# Designing a minibinder against a MarR family regulator

The target was a MarR family transcriptional regulator from Methanosarcina acetivorans.

Target sequence: MNDVDLLRVKIMNEETTIKWIEDIDTVDKMISFTYSSVQKNFEEELAQYRMGWVHYAILMSLFDHEGCSQESLARSGEFNKTMITRSILRLEEEDIIYRKIDLDDKRVKRLYLAKKGKKLRYKMEKIRLELNILLLKGFDSEELASVTEIMRKIALNASRL

Starting binder: DEEEKEFQLEVMAEIYNFVKKVNPDISWSEIRSLAKQVLIASGVSEKEFKKLWKELKKKKKKQ

Predicted complex (target, then binder):
């Protein structure tokens, strides 16, 4: 299937998808659709780096929390320990990250960005910026000022489940 | 080094092209702010970013 055929299929599904979204009337269904769409977009963007969603999620955590333990990544609950372990091993094999034994607890391994991982950060931060631009397209100034606070309240309530 | 600088300029050019496609009327100031977010988050200093931004603008004005 060439690029033109893919565009044609996308256009047809877009109209059907828009009508379906307009019928969604609950926050949980909106969250589910949005999460799935974001995940799919990142999978498409990451394919050129031969990376998947789990690798991306680990790297984004390291970009903000370099030196975090491998155990802390697994406790986030989004991915099971086996998925985390396999993904970390591949990232380490590709020289994107490296691990150090914790100075205070030798059973703990902490994760750091290698040179290749730091360079990849530029591309990953760009992908994240571009996604946020697309998600917020068509918002006016008042909507932009409030959307993060609305989502923060939902996220805080979700954290108590 | 020169390879890292060329890579950084490439990333900034990709951001420029993307945002112009989404919003053709976007200002240089807005593009600069968006490019700055990415580069600062990636560890580039503000002093370095200013130099990279000037170089990007020169390239885009010649096009």

Every structure and binding effect described here was predicted by computation, not measured.

## Binder helices 1 and 2

Round 1 tried Gln8Met + Val38Asp + Ser42Val in the binder. Gln8 had hydrogen-bonded to target Tyr122, Ser42 had leaned on that ring, and Val38 had touched target Glu125, Lys126 and Leu129. The substitutions greatly weakened predicted binding, so the starting design remained the reference, the best so far. No reliable complex emerged; burying aspartate beside target Glu125 may have been costly.

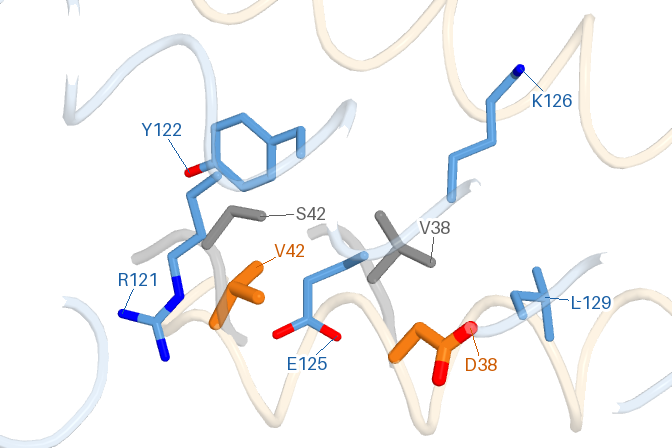
Val38Asp and Ser42Val near target Tyr122, Glu125, Lys126 and Leu129, with old side chains gray, new ones orange and target residues blue. In every panel, a dashed line is a polar contact in that particular model; the text goes by what most predictions agree on, which may be fewer bonds.

Round 2 made Glu14Arg + Ser42Met + Val44Ile. Glu14 had formed salt bridges with target Lys123 and Lys126, while the other two touched target Tyr122. Judged against the reference, the variant had sharply diminished predicted binding. Its placement was uncertain, and repulsion between arginine and the lysines was a plausible contributor.

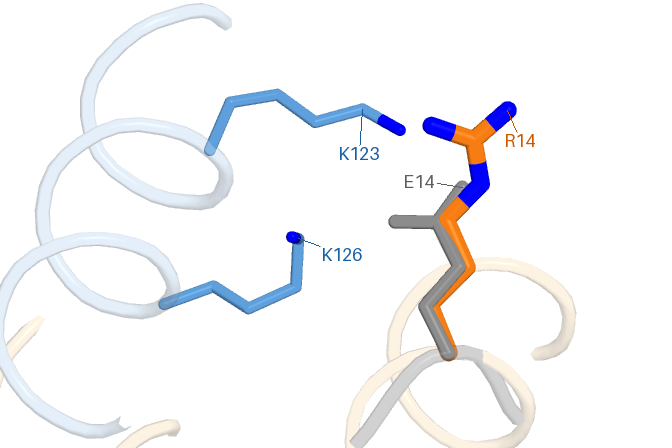
Glu14Arg, overlaid on the earlier pose, beside target Lys123 and Lys126.

Round 3 introduced Gln8Lys + Lys21Arg + Leu34Tyr. Gln8 had its hydrogen bond to target Tyr122, Lys21 had no lasting contact, and Leu34 lay against target Leu129. Under these substitutions, predicted binding was better, and this became the reference. Lys8 still touched Tyr122, without the hydrogen bond, and Arg21 stayed free. Tyr34 reached target Ile133 as well as Leu129, so wider nonpolar coverage may have helped.

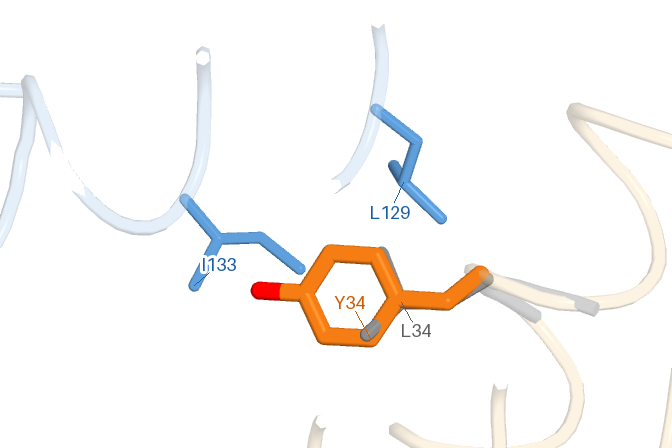
Leu34Tyr beside target Leu129 and Ile133.

Round 4 tested Phe7Ile + Val11Trp + Ser42Met. All three old residues had touched target Tyr122; Phe7 and Val11 also met target Lys123, and Phe7 reached target Lys119. The combination severely weakened modelled binding. No dependable pose was found, perhaps because tryptophan and methionine crowded the tyrosine.

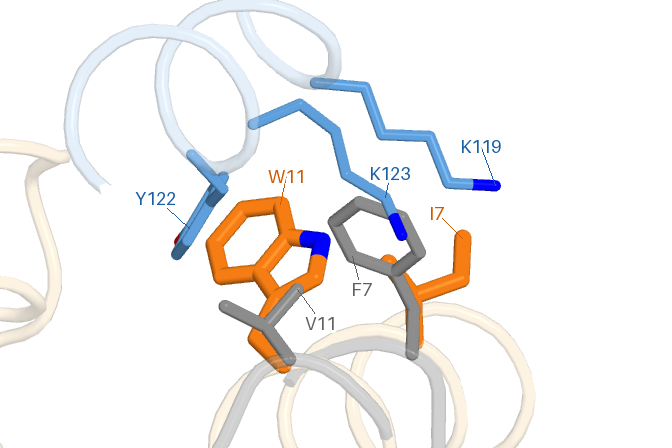
Val11Trp and Phe7Ile, overlaid on the earlier pose, near target Lys119, Tyr122 and Lys123.

Round 5 brought Tyr34Lys + Ala35Met + Lys59Glu. Only Tyr34 had held a contact, covering target Leu129 and Ile133. Compared with the reference, the set conferred essentially no change in predicted binding and was not kept. Lys34 touched the same residues, suggesting that a long carbon chain could stand in for the ring; the others remained unengaged.

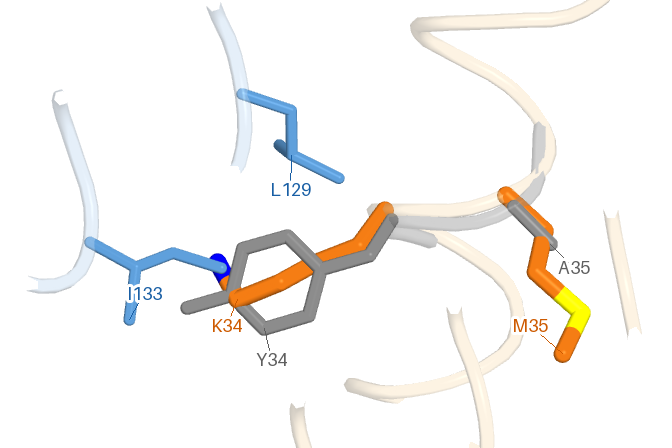
Tyr34Lys and Ala35Met, with target Leu129 and Ile133.

Round 6 combined Lys8Tyr + Phe18Leu + Val22Ala. Lys8 had rested on target Tyr122, Phe18 on target Glu130, Ile133 and Leu134, and Val22 had grazed the last two. With these substitutions, predicted binding was far worse. The binder could not be placed reliably; shrinking two side chains may have left this greasy patch poorly covered.

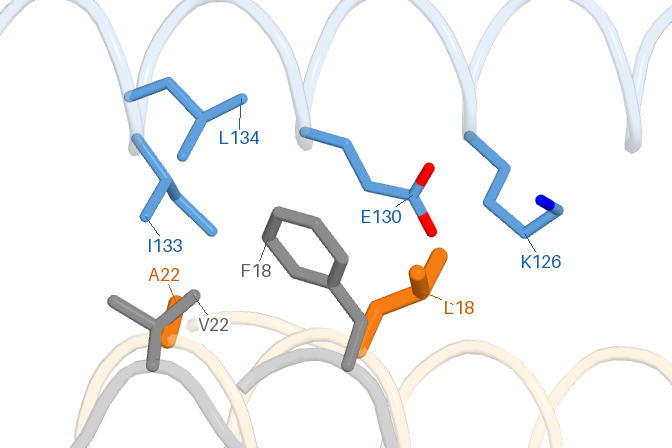
Phe18Leu and Val22Ala, overlaid on the earlier pose, near target Glu130, Ile133 and Leu134.

Round 7 tried Phe7Lys + Tyr34Phe + Ser42Arg. Phe7 had contacted target Lys119, Tyr122 and Lys123, Tyr34 target Leu129 and Ile133, and Ser42 the same Tyr122. The trio greatly weakened predicted binding. No trustworthy pose resulted, possibly because it brought positive charges to an already basic surface.

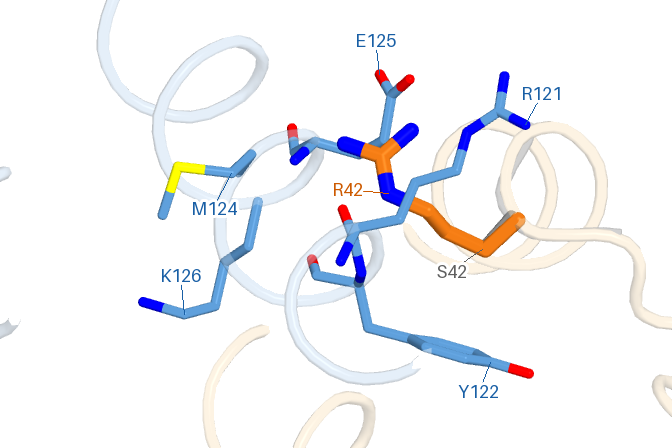
Ser42Arg, overlaid on the earlier pose, near target Arg121, Tyr122 and Glu125.

## The loop after helix 2 and its surroundings

Round 8 made Leu39Met + Val44Asn + Lys62Ala. Leu39 had only brushed target Tyr122, Val44 had lain against it from the loop, and Lys62 had no partner. Judged against the reference, the variant showed improved predicted binding and replaced it. Met39 settled against Tyr122 and Asn44 hydrogen-bonded to it, while Ala62 stayed clear. Tyrosine offers both a nonpolar ring and a polar hydroxyl, so either new contact could have helped.

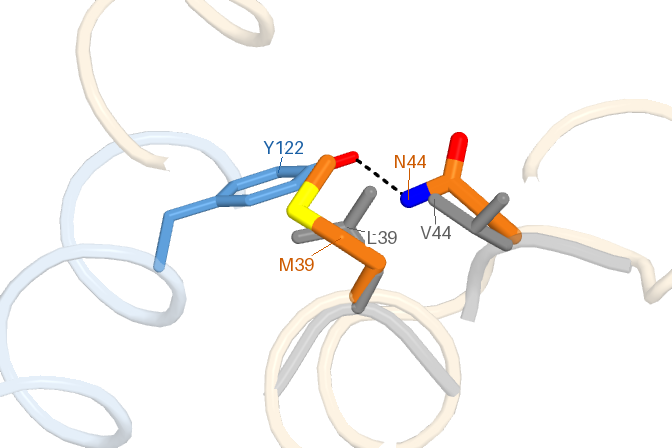
Val44Asn and Leu39Met around target Tyr122.

Round 9 tested Ala35Gln + Asn44Thr + Leu56Asn. Of these, only Asn44 had engaged the target, through its hydrogen bond to Tyr122. Under this set, modelled binding was much worse. The pose shifted and none of the new residues held a contact. Binder Val11, Ile15 and Ala41 also lost touch with target Tyr122, Leu129 and Glu125, respectively. Polar substitutions at 35 and 56 may have disturbed the binder's own packing.

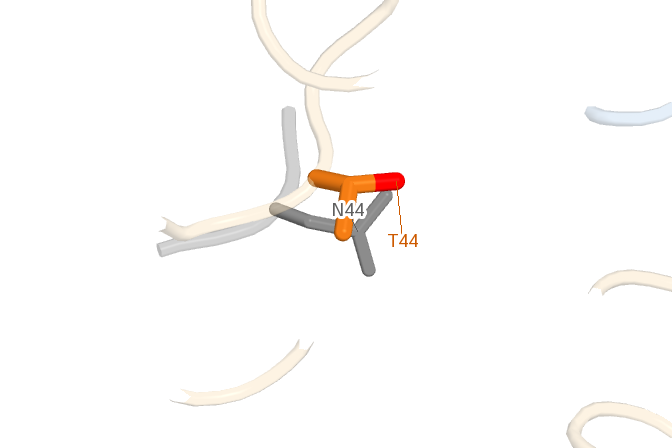
Asn44Thr, with the old binder overlaid on the new pose and no target residue near enough to draw.

Round 10 introduced Lys8His + Asn44Asp, at two positions contacting target Tyr122. The pair left predicted binding about as it was, and the reference stood. His8 still touched the ring, and Asp44 both touched and hydrogen-bonded to it, apparently filling asparagine's role. Binder Glu10 gained a salt bridge to target Lys123 and Ser42 met target Arg121, while Ile15 left target Leu129.

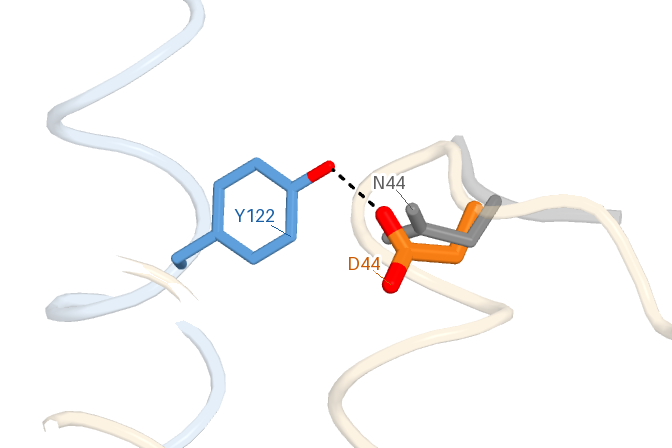
Asn44Asp beside target Tyr122.

Round 11 combined Val19Leu + Asn44Thr + Gln63Glu. Val19 had skimmed target Ile133, Asn44 had hydrogen-bonded to target Tyr122, and Gln63 had been free. Relative to the reference, predicted binding was greatly diminished. With no credible pose, there were no contacts to explain why.

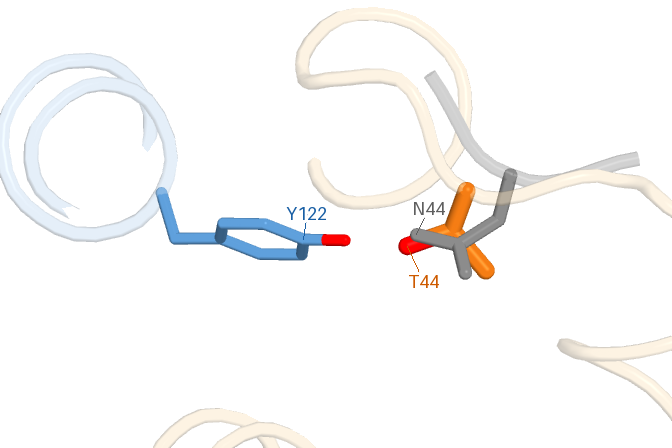
Asn44Thr, overlaid on the earlier pose, beside target Tyr122.

Round 12 tried Ala41Asp + Asn44Thr. Ala41 had touched target Glu125 and made a backbone hydrogen bond to target Arg121; Asn44 had bonded to target Tyr122. With this pair, predicted binding was better, giving a new reference. Thr44 hydrogen-bonded to Tyr122 through both backbone and side chain, which may have outweighed placing Asp41 near the like-charged Glu125. The bond to Arg121 survived, and binder Ser42 now touched that arginine, although Ile15 lost target Leu129. Threonine alone therefore seemed an unlikely explanation for rounds 9 and 11.

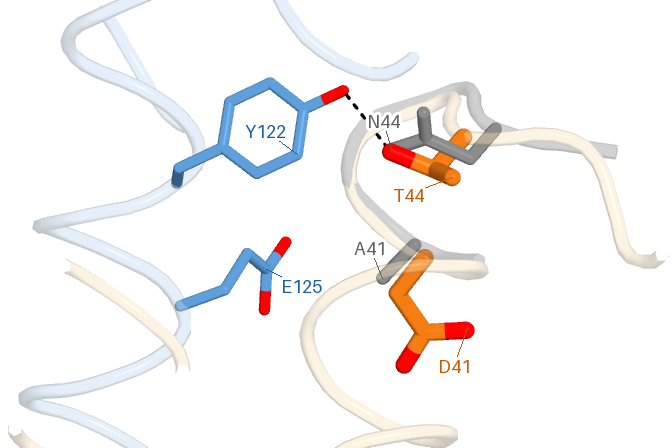
Ala41Asp and Asn44Thr near target Tyr122 and Glu125.

## Helix 1 and the outlying positions

Round 13 made Glu3Phe + Phe18Asn. Glu3 had scarcely reached target Lys119, whereas Phe18 had covered target Glu130, Ile133 and Leu134. The substitutions drastically weakened predicted binding. The pose was unresolved; a small polar amide probably suited this largely nonpolar patch poorly.

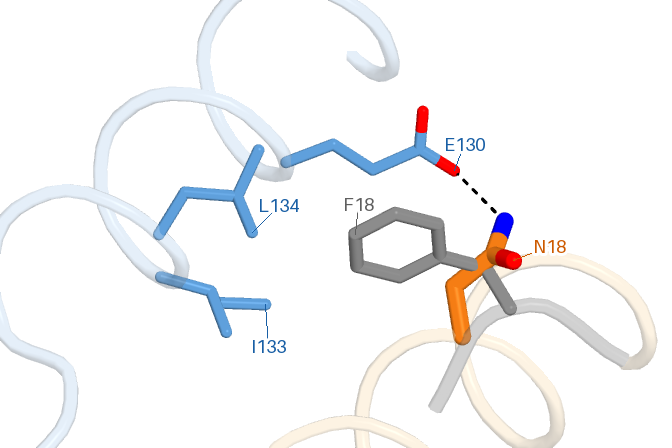
Phe18Asn near target Glu130, Ile133 and Leu134.

Round 14 tested Glu4Asp + Trp53Phe, where neither old residue had a stable target contact. Against the reference, the pair conferred no appreciable change in predicted binding and was dropped. Asp4 just grazed target Lys119 and Phe53 touched nothing on the target, consistent with peripheral roles.

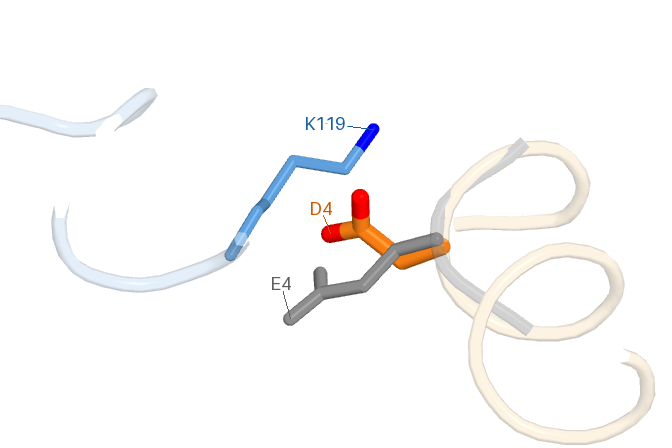
Glu4Asp near target Lys119.

Round 15 brought Ile15Leu + Phe18Trp + Asp41Leu. Ile15 had met target Lys126, Phe18 target Glu130, Ile133 and Leu134, and Asp41 had bonded to target Arg121 near Glu125. Under these substitutions, modelled binding was largely unaffected, so the reference stayed. Leu15 added target Leu129 and Glu130, Trp18 covered the same patch as before, and Leu41 kept the backbone bond while resting on Glu125. The contacts did not explain why extra packing and removing a charge conflict brought no gain.

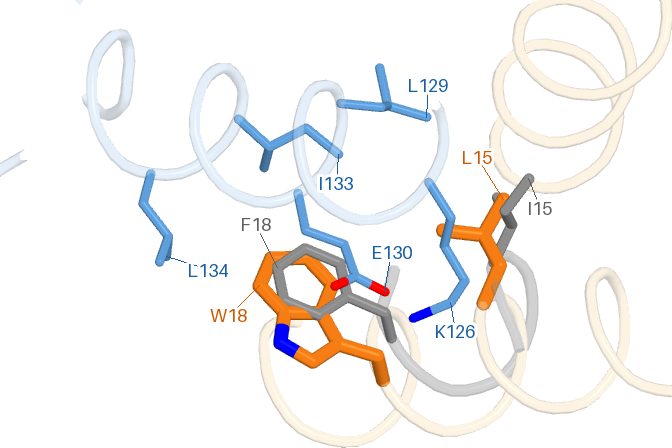
Phe18Trp and Ile15Leu against target Lys126, Leu129, Glu130, Ile133 and Leu134.

Round 16 combined Phe7Leu + Glu14Tyr. Phe7 had spanned target Lys119, Tyr122 and Lys123, and Glu14 had paired with target Lys123 and Lys126. The substitutions greatly weakened predicted binding. Leu7 no longer reached Tyr122, and Tyr14 traded the salt bridges for contact with Lys126 and a hydrogen bond to target Glu130. Binder Val11 lost Lys123, Ile15 moved from Lys126 to target Leu129, and Glu3 paired with Lys119. The new contacts apparently could not replace the old.

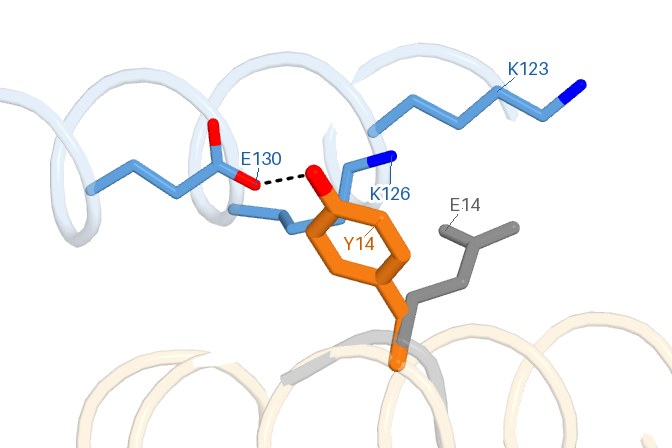
Glu14Tyr near target Lys123, Lys126 and Glu130.

Round 17 tried Trp53Phe + Lys58Ala in helix 3, where neither residue had engaged the target. Judged against the reference, predicted binding was essentially unchanged, and neither substitution was kept. Both new residues stayed off the interface, which probably explained the indifference.

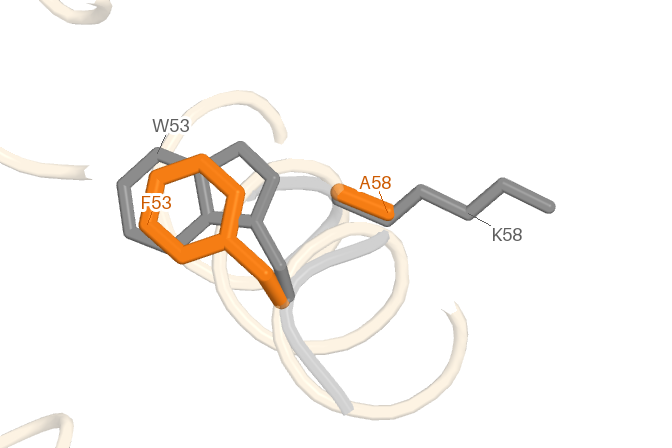
Trp53Phe and Lys58Ala, with no target residue near enough to draw.

Round 18 made Val11Leu + Glu14Arg. Val11 had nestled against target Tyr122 and Lys123, and Glu14 had bridged target Lys123 and Lys126. With this pair, predicted binding was far worse. No convincing pose remained. As in round 2, charge reversal was a likely contributor, though the larger leucine may also have interfered.

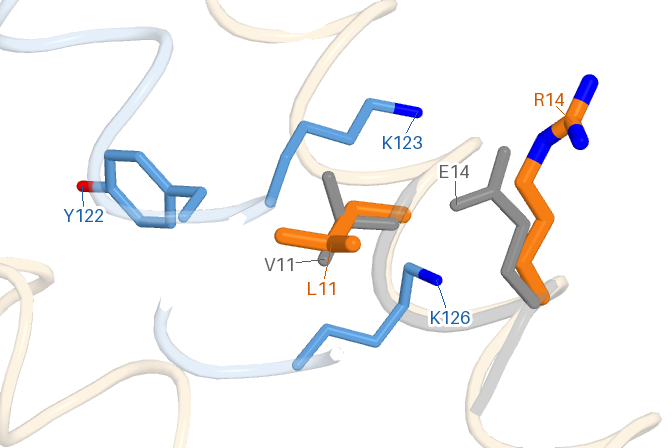
Glu14Arg and Val11Leu, overlaid on the earlier pose, near target Tyr122, Lys123 and Lys126.

## The whole interface

The round 12 design was the best overall, with a confidently modelled interface and far better predicted binding than the start. It carried Gln8Lys + Lys21Arg + Leu34Tyr + Leu39Met + Ala41Asp + Val44Thr + Lys62Ala.

Final binder: DEEEKEFKLEVMAEIYNFVKRVNPDISWSEIRSYAKQVMIDSGTSEKEFKKLWKELKKKKKAQ

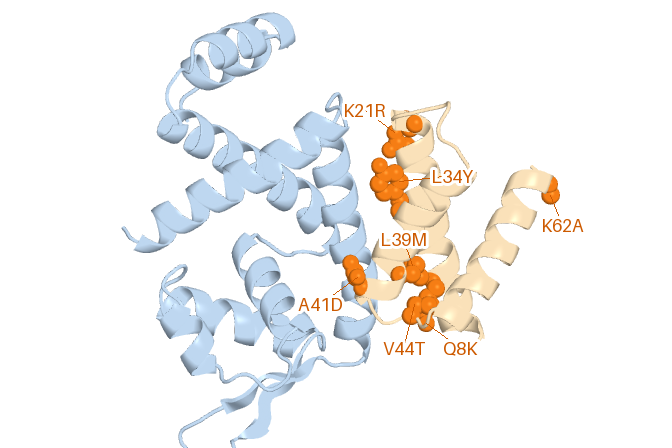
The final complex, with the target pale blue, the binder pale orange and side chains that differ from the start as orange spheres.

Because substitutions always came in groups, each position's preference remained an inference. The predictions favored surrounding target Tyr122 with binder Phe7, a compact Val11, Met39, a small Ser42 and a hydrogen-bonding residue at 44, where threonine, asparagine and aspartate all served. Position 8 accepted lysine or histidine. They also favored Glu14 between target Lys123 and Lys126, with aliphatic residues at 15 and 38 alongside, and a backbone hydrogen bond from position 41 to target Arg121. Over target Leu129, Ile133 and Leu134, they favored a large aromatic at 18 and a long side chain, tyrosine or lysine, at 34.

The predictions disfavored variants that removed the ring at 7 or 18, lost the negative charge at 14, enlarged 11 or 42, or put an acid at 38.